# Reading a minibinder's interface, one side chain at a time

The target is a response regulator receiver domain-containing protein from Gammaproteobacteria.

Target sequence: MNKPYLILCVDDEREVLDAVMHDLAPLRSRFELEGAESAEEGIAVIEEWEEEGGQLALILCDHMMPGMQGVDFLIQLNRRSLTKASRKLLLTGQAGLEATISAINQGGLDYYLAKPWQPEELRRVVREQLTGFVLSQGVEVALGYAALLDSEKVFRAVHDQPI

Starting minibinder, our first reference: EIRIFGLVLPKPDEDLRNNVVDFKYDKDGYLDLYYYDPKDKKIKVKRFKAKLKRFKPNSPFYLFLLTDEDDGSEFILIVELGDGFSEDDLITQ

Here is the predicted structure of the unmutated complex.
């Protein structure tokens, strides 16, 4: 198996970051799961993973952070060729409607989740988004992640292949 | 060296999907799927009619197209053959 895809969680509040990563911990069986406390740290984690031959699959980012705010960070990632396909999620208690609409219109936001969150809802959304990403990389790639992906979507993708 | 990567269903049963332990595939085209039932805390077996297909030439992935003969439901079991293993190694005795 090549370098696993990266899942990155970004939040300047350590307790929130720890809680999100705890709720997503089962994904570590196939994905690299990392945290960052700022957009600057987040890009460094992504670039280091890319230098090792890896790729970002999904980022879950808070909006209100010191320095670069989450929506602007996600838009920046959407403009990078290596992270354009990555799924970009916002998990925040404070996202302005106008900023959210702008991110959607610029293709920088795939899903929005409000704080506080239900762990089962977070896991369901992340699984759905990861399924879209991994399938976009190819059906054969998705076979290596199938246990963690949306079963119906993977089944349909595989079943529709010429046999 | 034979690794199970997953069981995919058109309408998932999360217990069955997440609890696959092992399989045995015989010469007559039948596959016994072994899975852990968390409600009963036991390993159970379900028998399917199976067709084996390599995903693509030179792919390490093989697919078992499983049919439940009781209701016609179809599933796909995804396995990977490591180096030194062949398709014949998937067949149990």
């Amino acid at each position: 198996m090549n370098k696993p895809y990266l899942i990155l969680c970004v939040d300047d509040e350590r307790e929130v970051l720890d809680a999100v990563m705890h709720d997503l911990a089962p994904l570590r069986s196939r994905f690299e799961l990392e945290g960052a406390e700022s957009a600057e740290e987040g890009i460094a984690v992504i670039e280091e993973w890319e230098e090792e031959g890896g790729q970002l699959a999904l980022i879950l980012c808070d909006h209100m952070m010191p320095g670069m705010q989450g929506v602007d960070f996600l838009i920046q990632l959407n403009r990078r060729s290596l992270t354009k396909a990555s799924r970009k999620l916002l998990l925040t208690g404070q996202a302005g409607l106008e900023a959210t609409i702008s991110a959607i219109n610029q293709g920088g936001l795939d899903y929005y989740l409000a704080k506080p969150w239900q762990p089962e809802e977070l896991r369901r959304v992340v699984r759905e988004q990861l399924t879209g990403f991994v399938l976009s990389q190819g059906v054969e790639v998705a076979l290596g992640y199938a246990a963690l992906l949306d079963s119906e979507k993977v089944f349909r993708a595989v079943h529709d292949q010429p046999i | 060296e034979i690794r199970i990567f997953g069981l995919v269903l058109p309408k998932p049963d999360e217990d069955l999907r997440n609890n696959v332990v092992d399989f045995k595939y015989d010469k007559d085209g039948y596959l016994d799927l072994y899975y852990y039932d968390p409600k009963d805390k036991k390993i159970k077996v379900k028998r399917f009619k199976a067709k084996l297909k390599r995903f693509k030439p030179n792919s390490p992935f093989y697919l078992f197209l499983l049919t439940d003969e009781d209701d016609g439901s179809e599933f796909i079991l995804i396995v990977e053959l490591g180096d030194g293993f062949s398709e014949d190694d998937l067949i149990t005795q």

Every structure and binding outcome here is a prediction from a model, not a measurement.

## The surface facing target residues E140 and L143

The first mutant changes S to D at position 59, in a binder loop where the serine hydrogen-bonds to the target's E140. Swapping in aspartate is predicted to make a much weaker binder. The model finds no convincing bound arrangement, probably because a hydrogen-bond donor has become a negative charge beside another negative charge.

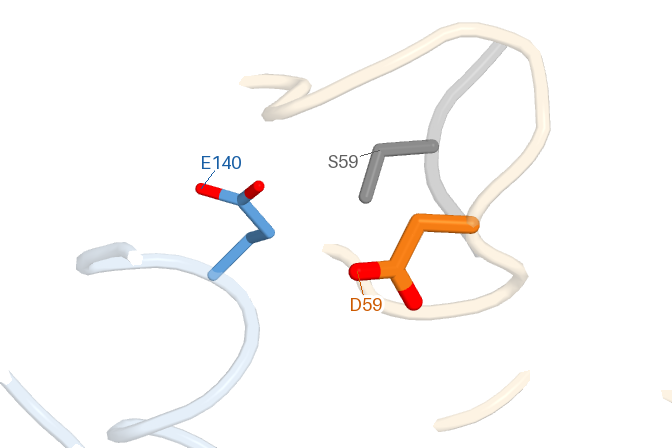
S to D at position 59, with the old side chain in gray, the new one in orange and the target's E140 in blue. Here and below, any dashes link polar atoms that lie close in one sampled model; the text counts only contacts that most of the models share.

Next comes L to F at position 63, on the binder's fifth strand, where leucine rests against the target's L143. In this mutant, predicted recognition of the target is far poorer. Its placement is uncertain, but the rigid ring may be too bulky for the space leucine fills.

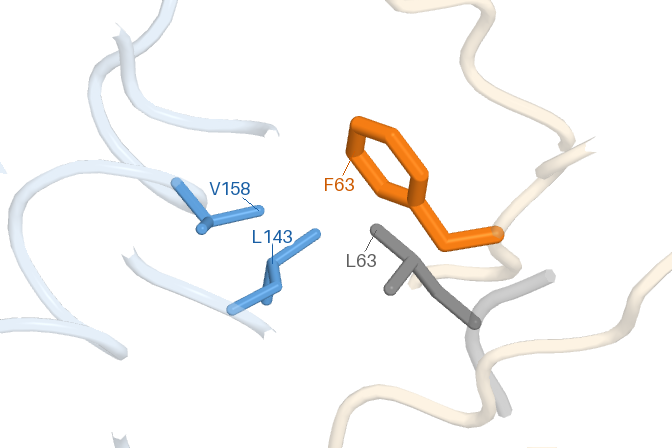
L to F at position 63, with target residues L143 and V158.

## Around the target's F155 and the rim

On the binder's sixth strand, E to L at position 74 replaces a glutamate that only grazes the target's F155 and H159. The change is predicted to lower affinity sharply. No reliable complex emerges, and such light original contacts do not explain so large a loss.

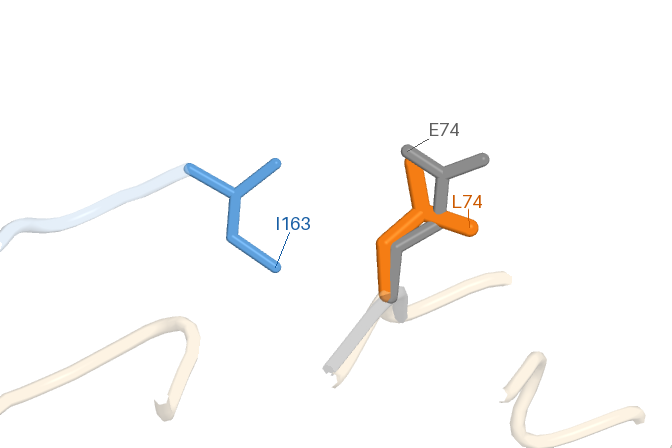
E to L at position 74, with the old binder overlaid on the new pose and the target's I163 shown.

P to Y at position 10 alters a binder loop whose proline lies against the target's F155. For the binder carrying tyrosine, modeled association is disfavored relative to the reference. The new contacts are unclear. Proline may both shape the loop and offer a compact surface to the target's ring, jobs that tyrosine would do poorly.

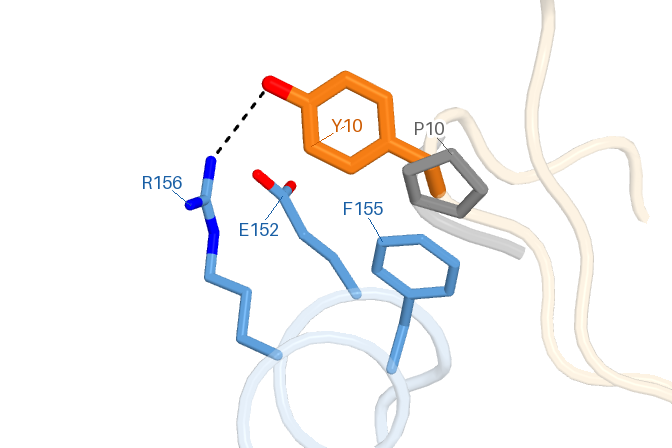
P to Y at position 10, with target residues E152, F155 and R156.

R to Q at position 3 changes a residue on the binder's first strand that has no lasting contact with the target. The prediction is that this is probably a neutral change. Glutamine makes no steady contact either, which likely explains the indifference, and the reference keeps its arginine.

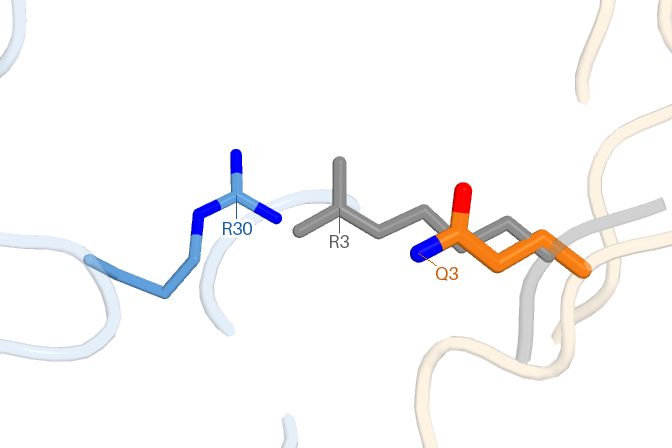
R to Q at position 3, with the target's R30.

K to F at position 53 sits on the binder's fourth strand, where lysine leans on the target's I163. The binder with phenylalanine is expected to bind much less avidly than the reference. The model cannot place it with confidence. A ring might seem a natural partner for isoleucine, and the original contact leaves the result unexplained.

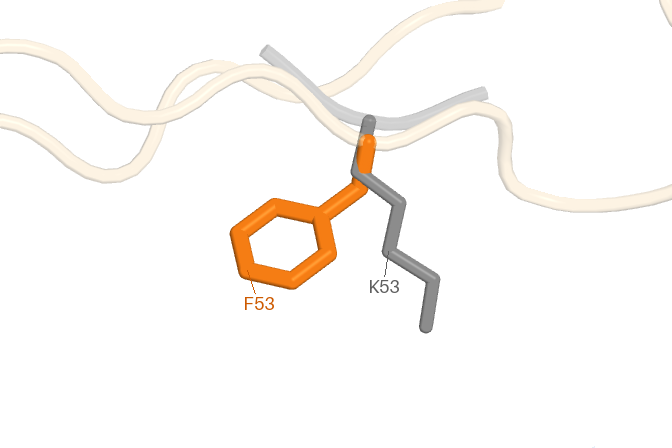
K to F at position 53, with the old binder overlaid on the new pose and no target residue near enough to draw.

## Central contacts and their flanks

F to I at position 61 replaces a ring on the binder's fifth strand that spans the target's E140, L143 and G144. Swapping in isoleucine leaves a far weaker predicted binder, with no well-defined docking. Glycine leaves a shallow spot on the target helix, which a flat ring plausibly covers better than a shorter, branched side chain.

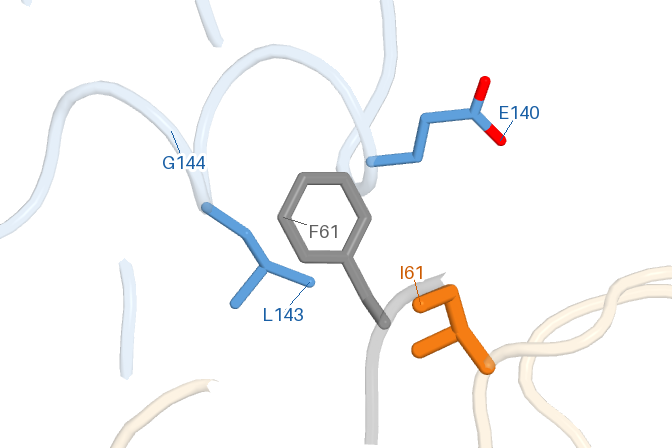
F to I at position 61, with target residues E140, L143 and G144.

S to N at position 59 returns to the binder serine that hydrogen-bonds to the target's E140. In the asparagine mutant, computed recognition is much poorer, and the bound geometry is unresolved. Asparagine is neutral, so repulsion cannot explain both changes here. Serine's small size and the position of its hydroxyl probably matter.

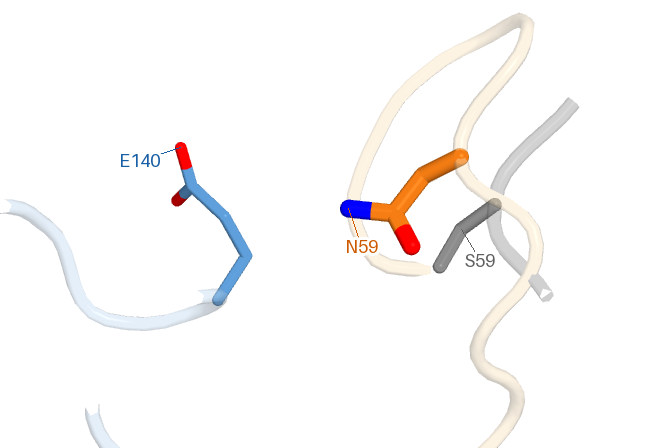
S to N at position 59, with the target's E140.

P to T at position 12 changes a binder loop residue that does not consistently touch the target. This mutant is classed as strongly affinity-lowering in the prediction, and it yields no trustworthy complex. Contacts offer no explanation, though proline's restricted backbone may help position the neighboring binder residues.

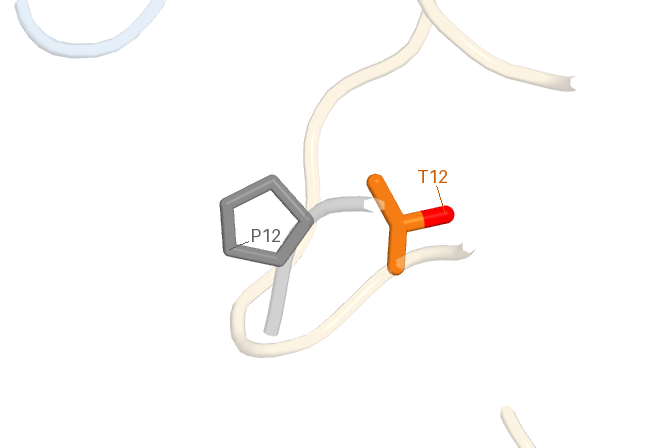
P to T at position 12, with the old binder overlaid on the new pose and no target residue within drawing range.

F to Y at position 61 adds a hydroxyl to the binder ring that covers the target's E140, L143 and G144. With tyrosine, predicted association is heavily disfavored relative to the reference. The pose is uncertain, but the hydroxyl may lack room or a hydrogen-bond partner. Together with isoleucine, this suggests a site closely fitted to phenylalanine.

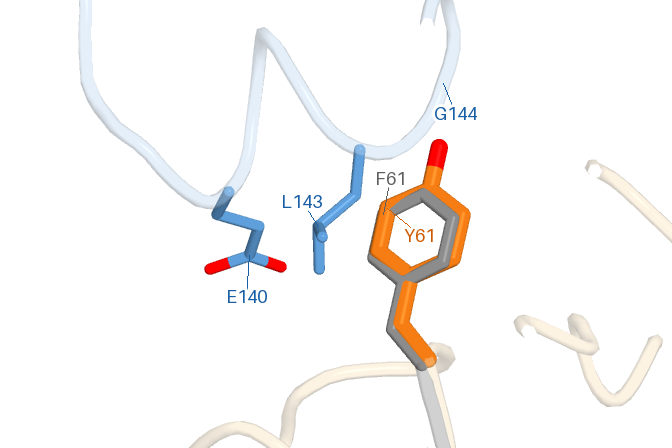
F to Y at position 61, with target residues E140, L143 and G144.

L to Y at position 7 enlarges a side chain on the binder's first strand that just brushes the target's S151. The model's verdict is probably a much worse binder. It settles on no dependable placement, and leucine's faint contact does not reveal why.

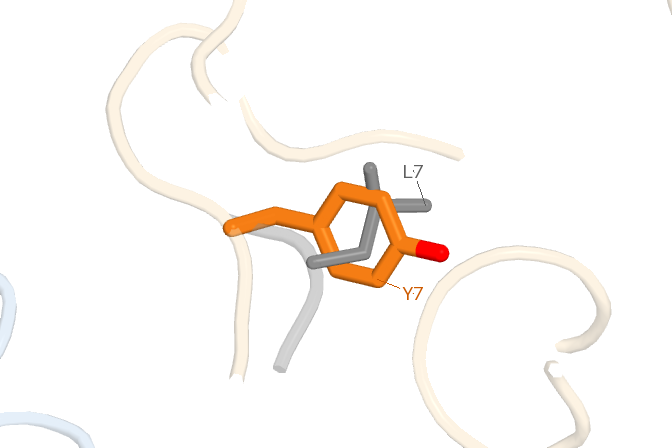
L to Y at position 7, with the old binder overlaid on the new pose and no target residue close enough to show.

In the binder's first helix, E to Y at position 14 replaces a glutamate that forms a salt bridge with the target's R127. This binder is expected to hold the target far less avidly than the reference. Its contacts cannot be read reliably. Losing the charge pair could contribute, as could the bulk of the ring.

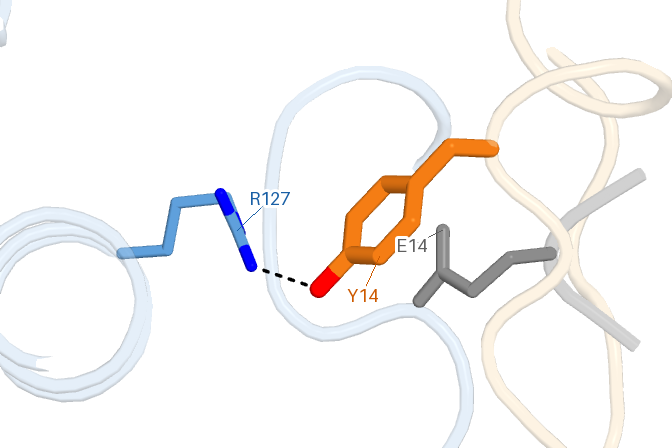
E to Y at position 14, with the target's R127.

F to Y at position 55 alters a binder loop residue nestled against the target's V139, E140 and L143. Swapping in tyrosine is predicted to weaken binding. No clear pose results, but a polar hydroxyl may be hard to accommodate on this largely nonpolar patch. The starting design is still the reference.

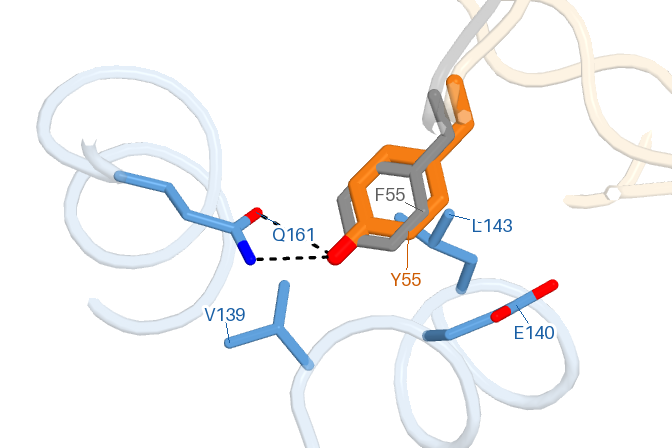
F to Y at position 55, with target residues V139, E140, L143 and Q161.

## The binder's first strand and the adjoining loop

F to Q at position 5 replaces a binder residue that lies against the target's G144 and shares a backbone hydrogen bond with its A147. In this mutant, predicted recognition is better, and it becomes the reference. Glutamine keeps both contacts, while the salt bridge from binder E14 to target R127 disappears, so that pair seems dispensable here. The contacts do not explain the gain, though a flexible, polar side chain may suit this spot better than a ring.

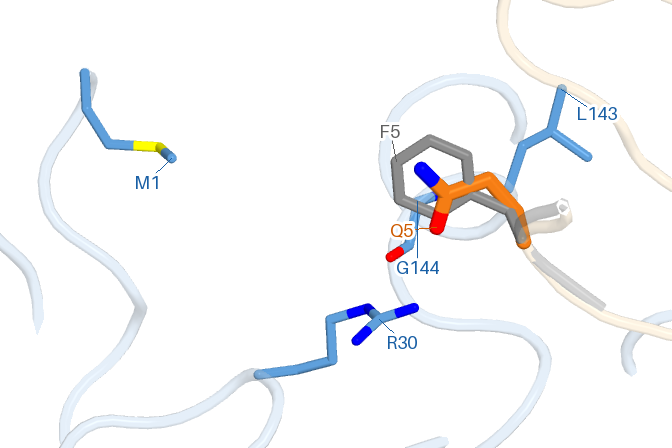
F to Q at position 5, with target residues M1, R30, L143 and G144.

Q to V at position 5 now replaces that glutamine, with its contacts to the target's G144 and A147. The change is computed to lower affinity, so glutamine stays. Valine still touches G144 but loses the backbone bond to A147, perhaps because branching so near the main chain shifts the strand. Binder E14 regains target R127 and binder E74 hydrogen-bonds to target H159, apparently without making up the difference.

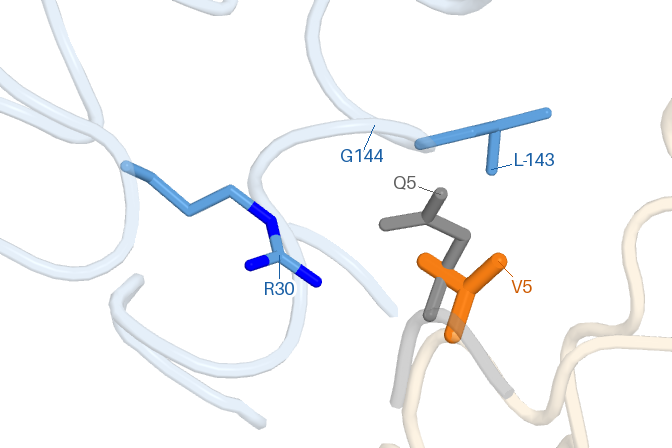
Q to V at position 5, with target residues R30, L143 and G144.

L to S at position 9 changes a binder loop residue whose backbone hydrogen-bonds to the target's S151 and to the backbone of its E152. For the binder carrying serine, modeled association is favored over the reference, and the change is carried forward. Both bonds persist, although binder R17 loses its bond to the backbone of target A146. Since position 9 binds through its main chain, a small polar residue may serve better than a greasy one with no packing partner.

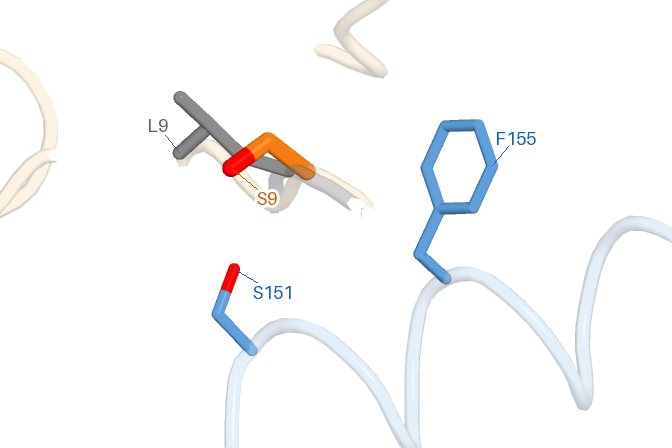
L to S at position 9, with target residues S151 and F155.

## Along the binder's fifth strand

L to A at position 63 trims the binder leucine that meets the target's L143. The prediction points to a probably worse binder, and the reference is unchanged. Alanine only skims the target's V158, and binder F55 loses its packing against target V139 and E140. Polar links appear elsewhere, from binder E14 to target R127 and from binder R17 and K53 to the backbones of target A146 and Q161, respectively. They seem not to compensate. With both larger and smaller replacements losing, leucine's size looks well matched to the site.

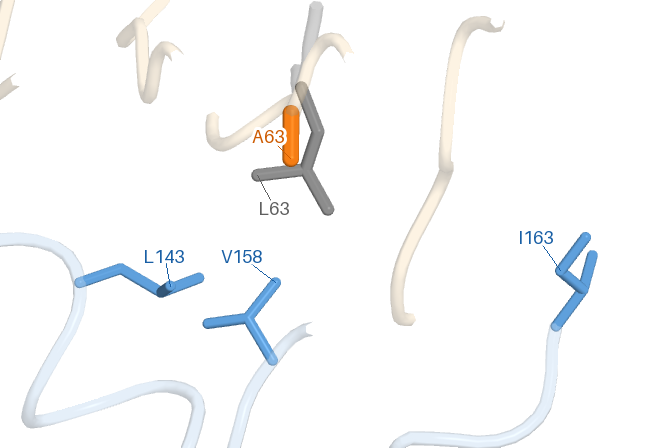
L to A at position 63, with target residues L143, V158 and I163.

L to F at position 65 changes a binder residue with no persistent target contact. The binder with phenylalanine is expected to bind more avidly than the reference, and takes its place. The ring makes no steady target contact either, but binder E14 recovers its salt bridge to target R127, and binder R17 its bond to the backbone of target A146. The effect is presumably indirect, perhaps through packing within the binder.

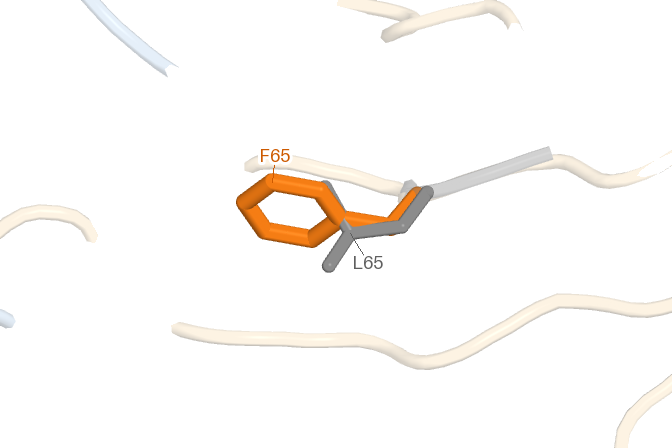
L to F at position 65, with no target residue near enough to draw.

## What this target wants from a binder

The best design overall combines F to Q at position 5, L to S at position 9 and L to F at position 65. It is predicted to bind far better than the start, with a confidently modeled interface.

Its sequence: EIRIQGLVSPKPDEDLRNNVVDFKYDKDGYLDLYYYDPKDKKIKVKRFKAKLKRFKPNSPFYLFFLTDEDDGSEFILIVELGDGFSEDDLITQ

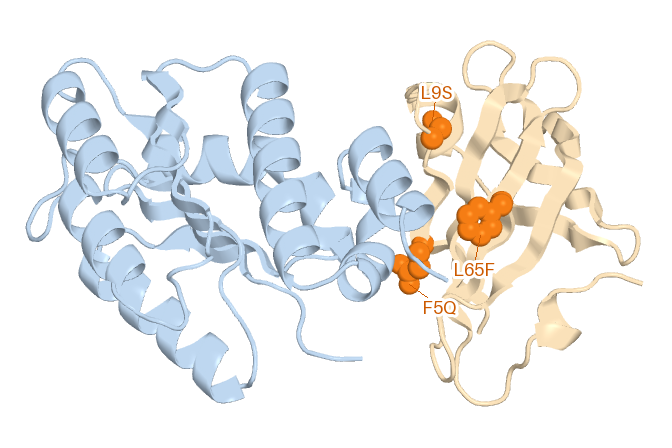
The whole final complex, with the target in pale blue, the binder in pale orange and the changed binder side chains Q5, S9 and F65 as orange spheres.

The predictions favor closely fitted nonpolar side chains over two target patches. Binder F55, F61, L63 and I78 gather around the target's L143, while binder V8, P10 and I76 meet its F155. Among the residues tried, the preference is for phenylalanine at positions 55 and 61, leucine at 63 and proline at 10.

Polar contacts frame those patches. The target's E140 takes a hydrogen bond from the binder's small S59 and, in the final model, a salt bridge from binder K56. Binder E14 pairs with target R127, and binder R17 reaches the backbone of target A146 and L149. At binder positions 5 and 9, the predictions favor polar residues that preserve the backbone hydrogen bonds, and in the final model Q5 also bonds to the target's R30.

The predictions argue against adding hydroxyls to the binder's rings at 55 and 61, resizing its L63, or putting aspartate or asparagine at 59. They also advise care where contact is light or absent: the binder does better keeping L7, P12, K53 and E74 than taking the replacements tried, and it gains from a phenylalanine at 65 that has no steady contact with the target.